How can a small protein grip a helical surface where greasy and charged side chains lie side by side? Covering the greasy ones is generally favorable, but any polar group buried along with them needs a replacement for the water it loses. The flagellar FliJ protein from Bacillota poses this problem, here to a 69-residue minibinder.

Target sequence: MKRFRFRLQRLLEIRQQETKVALNHFAQARQATRAAQQRLEIAAARRAASAEELLARRQRRMTVQEWRWAAEMHESLVAAEWLAAERLAAAQQEEERRRRELTEAERREKVLERLRERRFAEFQQMMAAAEQAAIDEMAQTMYREGGGRR

Starting binder sequence: MSVAEKVRELAREVAEGEYEDEEDAYEKFLELFAEAIEHYRRTGDPDSYDQFLDAFLELMKQVDRRFRQ

All structures are computed, and the effects on binding are estimates that no experiment has tested. Each variant is compared with the parent sequence, meaning the best design up to that point. Substitutions always refer to the binder.

## Variant 1: F56Q

F56, in binder helix 3, rests against target W69, E72, M73 and S76. What happens when glutamine replaces its ring?

Result: Predicted affinity rises sharply, and F56Q enters the parent sequence. Q56 still touches target M73 and now hydrogen-bonds to S76, while binder E23 gains a hydrogen bond to target Q65. An amide probably suits the serine hydroxyl better than a ring that covers it without pairing with it.

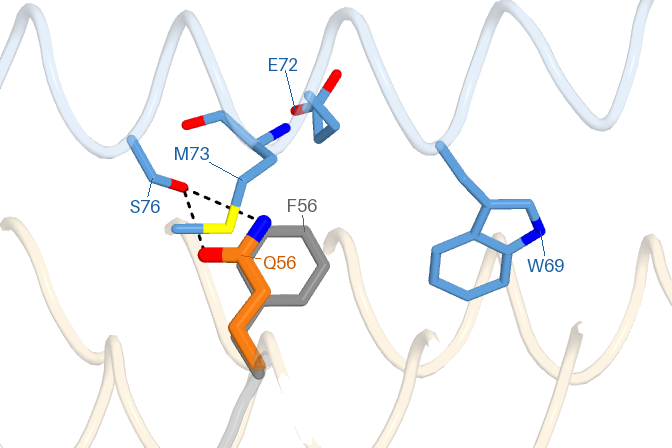
F56Q, with the old side chain in gray, the new one in orange, and target W69, E72, M73 and S76 in blue. Here and below, any dashes link polar atoms that lie close in one sampled model; a bond that most other predictions lack is treated as absent in the text.

## Variant 2: P46L

Early in helix 3, binder P46 touches target R39. Does leucine do more there?

Result: Predicted affinity is essentially unchanged, so the parent stays. L46 reaches target R39, L83, A84 and R87 and makes a backbone hydrogen bond to R39. Binder D50, however, loses a salt bridge to target R46, which may offset the added packing.

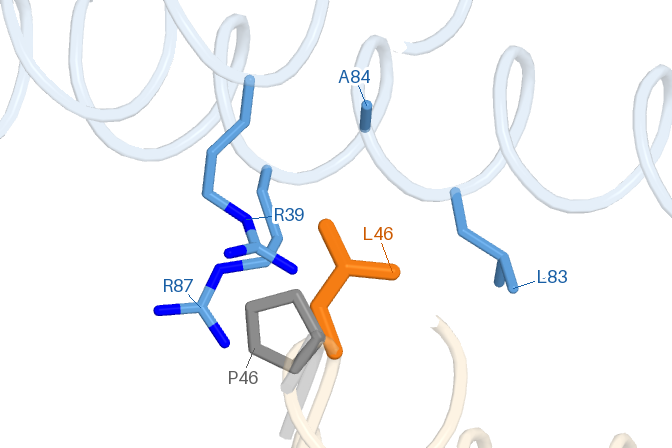
P46L beside target R39, L83, A84 and R87.

## Variant 3: F33K and R68H

Binder F33, in helix 2, lies against target E72, E75 and S76, and binder loop residue R68 forms a salt bridge with target E66. How do lysine and histidine fare in their places?

Result: The pair is predicted to stabilize the complex, and both substitutions carry forward. K33 forms a salt bridge with target E72 and a hydrogen bond with S76, while H68 touches target E66 without the bridge. Lysine plausibly matches this acidic, polar patch better than phenylalanine, although the two effects are not separated.

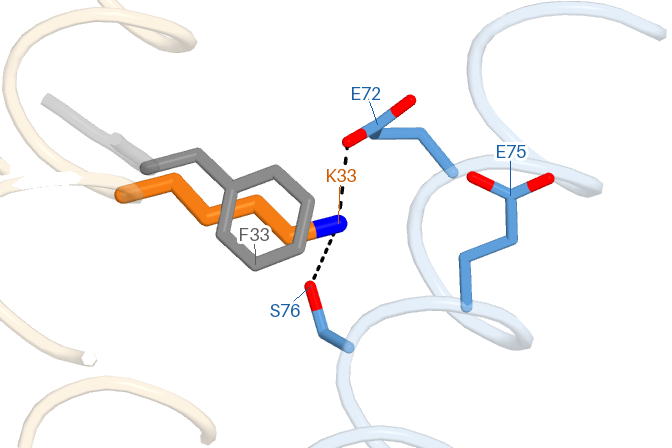
F33K with target E72, E75 and S76.

## Variant 4: E22D and L53E

Binder E22, in helix 2, touches target Q65 and hydrogen-bonds to W69. Binder L53, in helix 3, sits against target M73, S76 and L77. What if the first is shortened and the second made acidic?

Result: Predicted affinity falls, and the parent is retained. D22 preserves the old contacts, but E53 keeps only target L77, and binder Y26 loses its hydrogen bond to target E72. Placing a charge on a largely nonpolar patch is a likely cost.

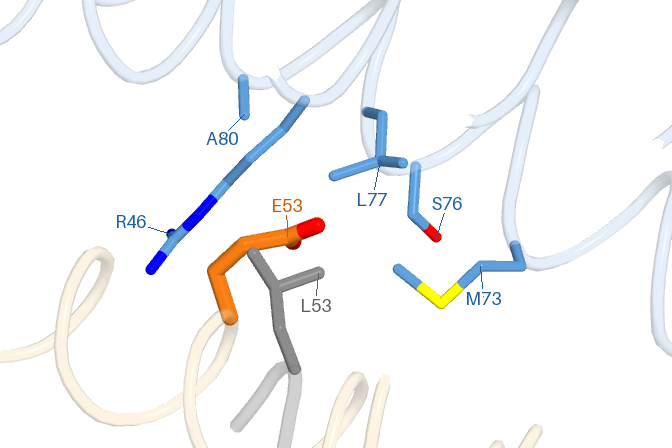
L53E among target R46, M73, S76, L77 and A80.

## Variant 5: Y40E and L59F

Binder Y40, in helix 2, leans on target L83, and binder L59, in helix 3, on target W69. What do an acid at 40 and a ring at 59 bring?

Result: Predicted affinity holds level, and neither is adopted. Both contacts persist, and E40 adds a salt bridge and a backbone hydrogen bond to target R87. Lost packing from binder L30 and L53 may cancel those gains.

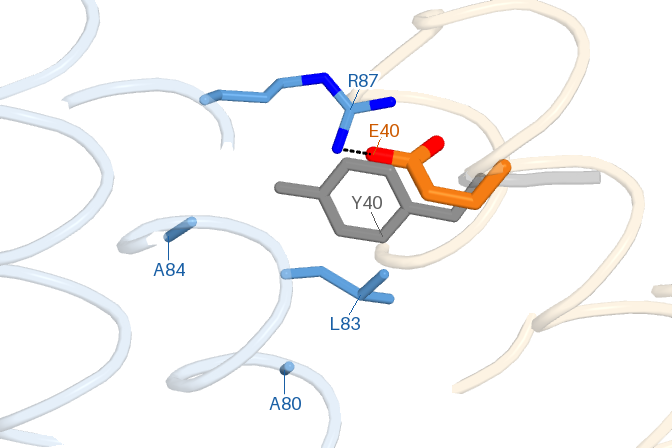
Y40E near target A80, L83, A84 and R87.

## Variant 6: Y26F and V63M

Binder Y26, in helix 2, covers target R68, W69 and E72 and hydrogen-bonds to E72. Binder V63, in helix 3, touches target W69. Does removing the hydroxyl and lengthening residue 63 matter?

Result: The modeled complex is about as stable as before, and the parent stands. F26 loses the hydrogen bond, but both residues keep their packing partners, suggesting that the ring matters more than its hydroxyl.

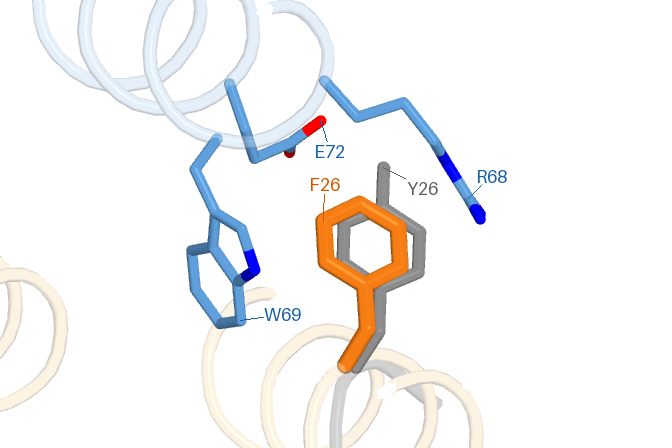
Y26F against target R68, W69 and E72.

## Variant 7: E22Y and R41V

Toward opposite ends of binder helix 2, E22 meets target Q65 and W69, and R41 meets target L83. What follows when tyrosine and valine replace these charged residues?

Result: Predicted affinity falls steeply, and the variant is dropped. Y22 hydrogen-bonds to target W69 and the Q65 backbone, but V41 has no lasting target contact. Binder L53 and M60 both leave target M73, and binder Y49 loses its hydrogen bond to the target S76 backbone. The pair may shift the binder enough to loosen the middle of the interface.

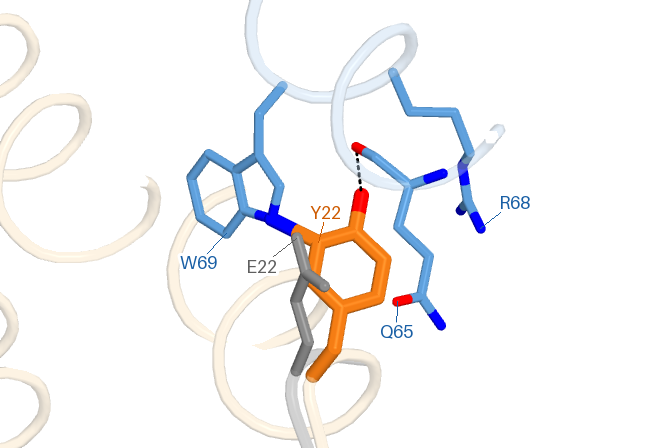
E22Y with target Q65, R68 and W69, the old binder superimposed on the new pose.

## Variant 8: D50A and F52V

In binder helix 3, D50 forms salt bridges with target R39 and R46, while F52 only grazes target S76. What is the effect of trimming both?

Result: These substitutions are predicted to destabilize the complex and are not kept. A50 scarcely reaches target R46, and V52 makes no consistent contact, although binder D54 picks up a bridge to target R46. The cost could come from lost charge pairing, or from weaker packing within the binder without the ring.

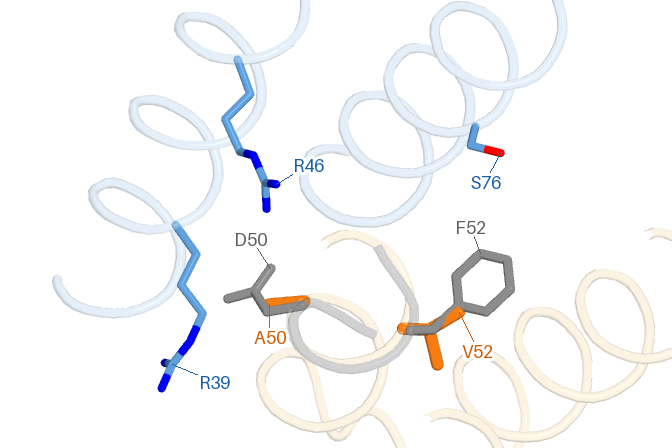
D50A and F52V with target R39, R46 and S76.

## Variant 9: A25Y and F29R

In binder helix 2, A25 just brushes target W69, and F29 lies against target W69 and E72. How does the site respond to tyrosine and arginine?

Result: Predicted affinity falls a long way, leaving the parent in place. The binder cannot be positioned reliably, so no contacts are available to explain the loss. Added bulk and charge beside the target tryptophan are a possible cause.

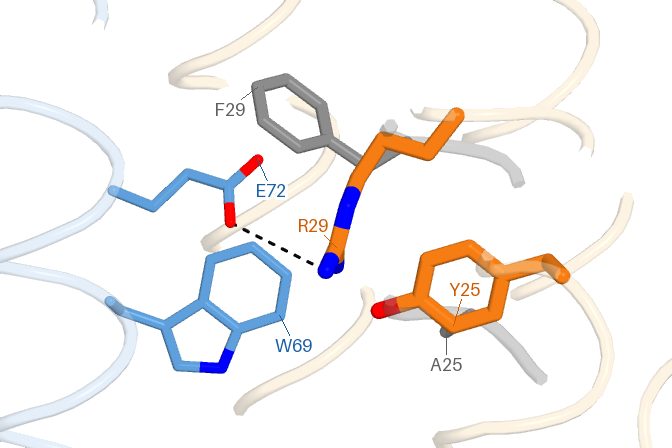
F29R and A25Y with target W69 and E72.

## Variant 10: Y26Q and Y40W

Binder Y26 spans target R68, W69 and E72, while binder Y40 touches target L83. What if one tyrosine becomes glutamine and the other tryptophan?

Result: The pair is predicted to destabilize the complex and is set aside. Q26 hydrogen-bonds to target R68 and touches W69 but loses E72, while W40 stays on target L83. Since phenylalanine is tolerated at 26, losing the ring is a reasonable explanation, though the bulk of W40 may contribute.

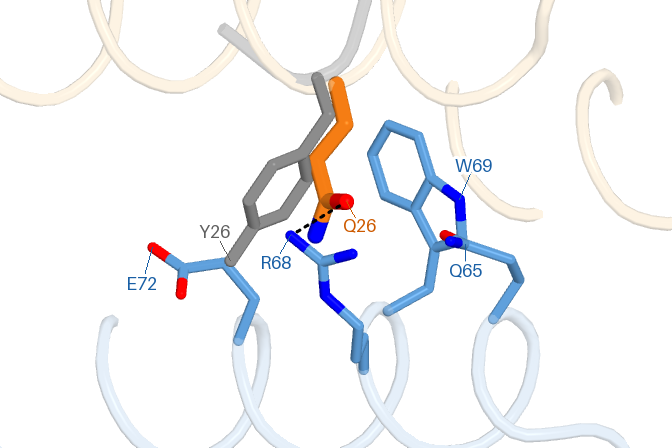
Y26Q beside target Q65, R68, W69 and E72.

## Variant 11: E22K and Q56L

Binder E22 hydrogen-bonds to target W69, and binder Q56 to target S76. What comes of reversing the first residue's charge and making the second nonpolar?

Result: A large fall in predicted affinity rules this variant out. K22 still touches target Q65 and L56 still touches target M73, but both hydrogen bonds vanish, and binder K33 also lets go of target S76. Neither new side chain can accept a hydrogen bond, which may explain the loss, though their shares are unknown.

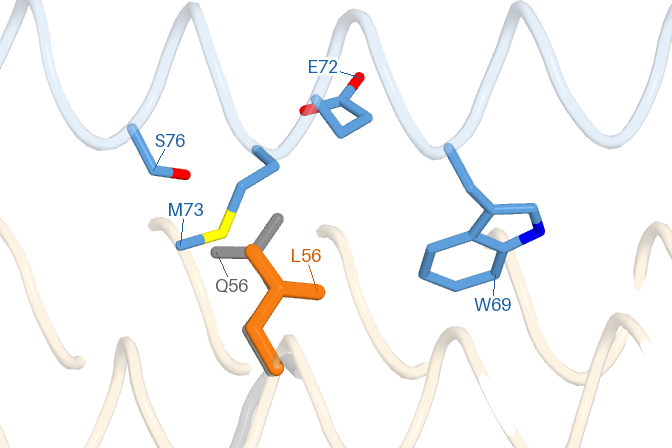
Q56L with target W69, E72, M73 and S76.

## Variant 12: Y40A and P46L

Binder Y40 contacts target L83, and binder P46 contacts target R39. How does leucine at 46 behave when residue 40 shrinks to alanine?

Result: Predicted affinity rises, and both substitutions join the parent sequence. A40 still touches target L83, and L46 makes the same contacts as in variant 2. Binder I37 and Y49 gain packing on target A79 and L83, respectively. Because P46L alone is neutral in an earlier parent, removing the tyrosine may let this region settle more closely. Y40A is not tested alone, so it may or may not need the leucine.

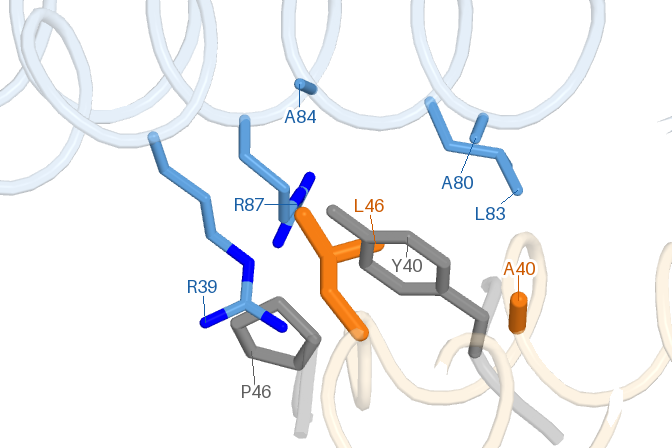
P46L and Y40A among target R39, A80, L83, A84 and R87.

## Variant 13: Y26F and H68R

Binder Y26 hydrogen-bonds to target E72, and binder H68 rests on target E66. What happens if the hydroxyl goes and the loop arginine returns?

Result: There is no appreciable change in predicted affinity, and the parent remains. F26 keeps the ring contacts, and binder R68 restores the salt bridge to target E66. That bridge seems to count for little, which hints that F33K matters more than R68H in variant 3.

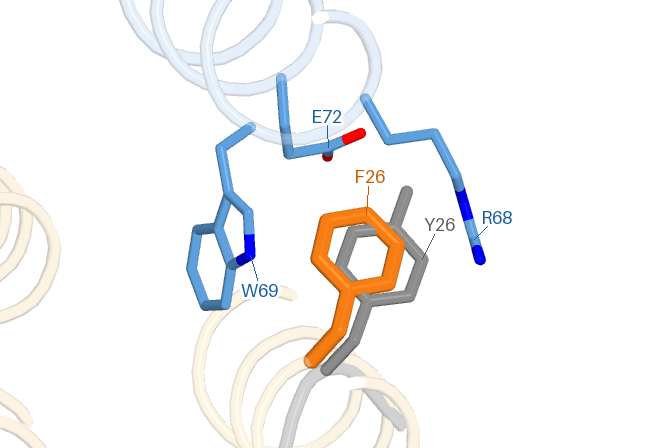
Y26F next to target R68, W69 and E72.

## Variant 14: D47H

Binder D47, in helix 3, forms a salt bridge with target R39. What does histidine do in its place?

Result: Predicted affinity stays about the same, and D47 is retained. H47 makes no persistent target contact, but binder D50 regains its bridge to target R46. The neighboring acid may compensate, or an exposed ion pair may simply be worth little here.

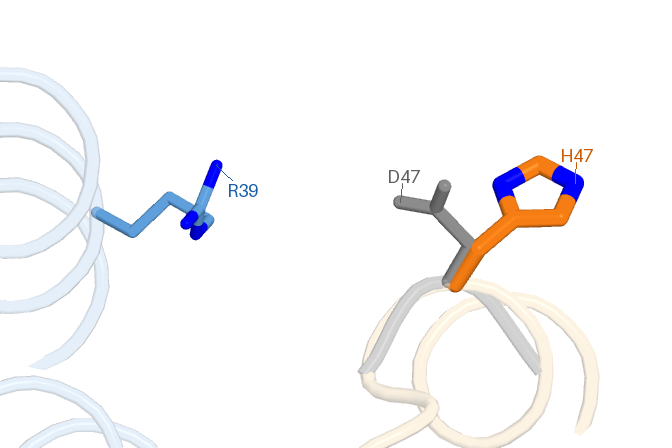
D47H near target R39.

## Variant 15: L46A and D47E

Binder L46 nestles among target R39, L83, A84 and R87, and binder D47 pairs with target R39. What if the leucine is shortened and the acid lengthened?

Result: Predicted affinity falls, so neither substitution is kept. A46 only skims target R87 and E47 loses the bridge, although binder G44 gains a backbone hydrogen bond to target R87. Since D47H gives up the same bridge without a clear penalty, the missing leucine packing is the likelier cause.

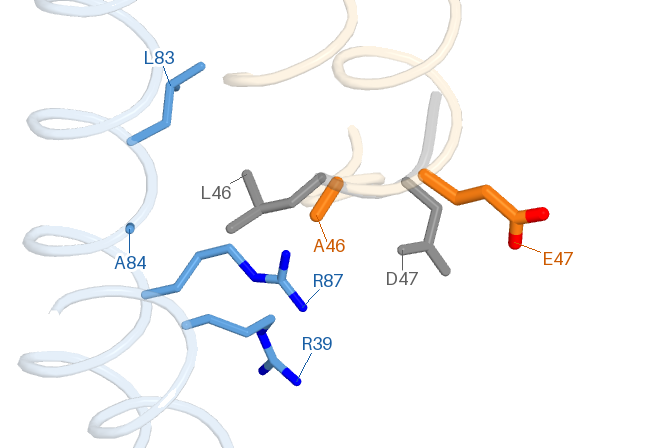
L46A and D47E with target R39, L83, A84 and R87.

## Variant 16: E22Q

Binder E22 touches target Q65 and hydrogen-bonds to W69. Does its charge matter when a neutral amide of similar shape takes over?

Result: Predicted affinity is effectively unaltered, and the parent keeps E22. Q22 makes the same contacts, suggesting that this position can serve as a hydrogen-bond partner without a negative charge.

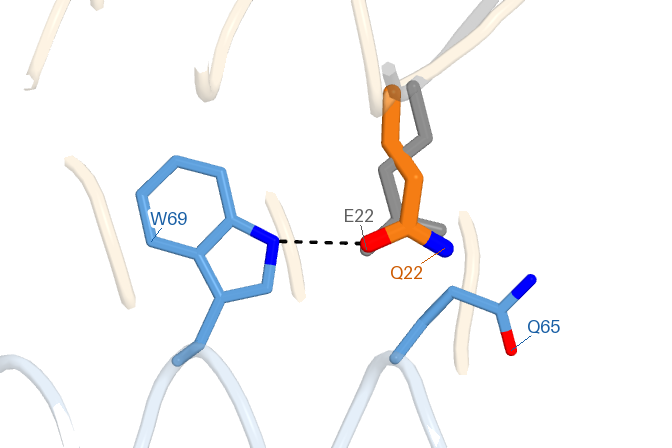
E22Q beside target Q65 and W69.

## The final design

The best design is variant 12, which carries F33K, Y40A, P46L, F56Q and R68H. Its predicted affinity is far above that of the starting sequence, and its interface is modeled with confidence.

Final binder sequence: MSVAEKVRELAREVAEGEYEDEEDAYEKFLELKAEAIEHARRTGDLDSYDQFLDAQLELMKQVDRRFHQ

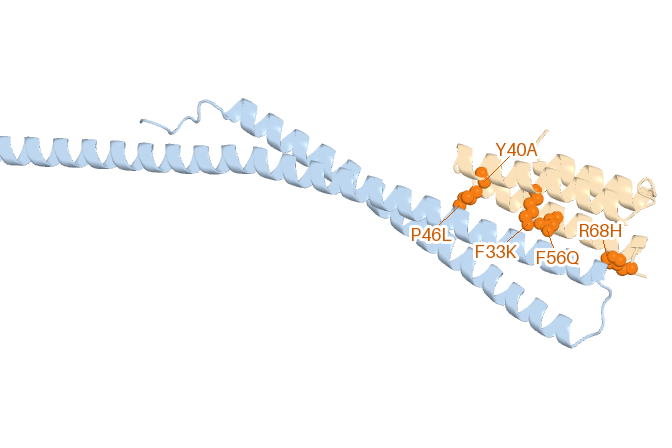
The final complex, with the target in pale blue, the binder in pale orange, and side chains that differ from the start as orange spheres.

## What this target wants from a binder

The predictions favor polar partners for target E72 and S76, with nonpolar packing on either side. Glutamine at binder position 56 has the clearest support. Lysine at 33 fits the same pattern, though it is only tested as part of a pair.

Around target W69, the favored binder has an aromatic ring at 26, retains A25 and F29, and offers a hydrogen-bond acceptor such as glutamate or glutamine at 22. Binder L53, L57, L59, M60 and V63 cover the nonpolar strip formed by target W69, M73 and L77. Near target L83, the models prefer leucine at binder position 46 together with alanine at 40, and they keep binder D50 facing target R39. The salt bridges from binder positions 47 and 68 appear dispensable.

The predictions argue against a charge at binder position 53, leucine or phenylalanine at 56, lysine or tyrosine at 22, and added bulk and charge at 25 and 29. They also discourage losing the ring at 26 or cutting back R41, L46, D50 and F52. Most of these warnings come from paired substitutions, so they apply more firmly to the combinations than to any single residue.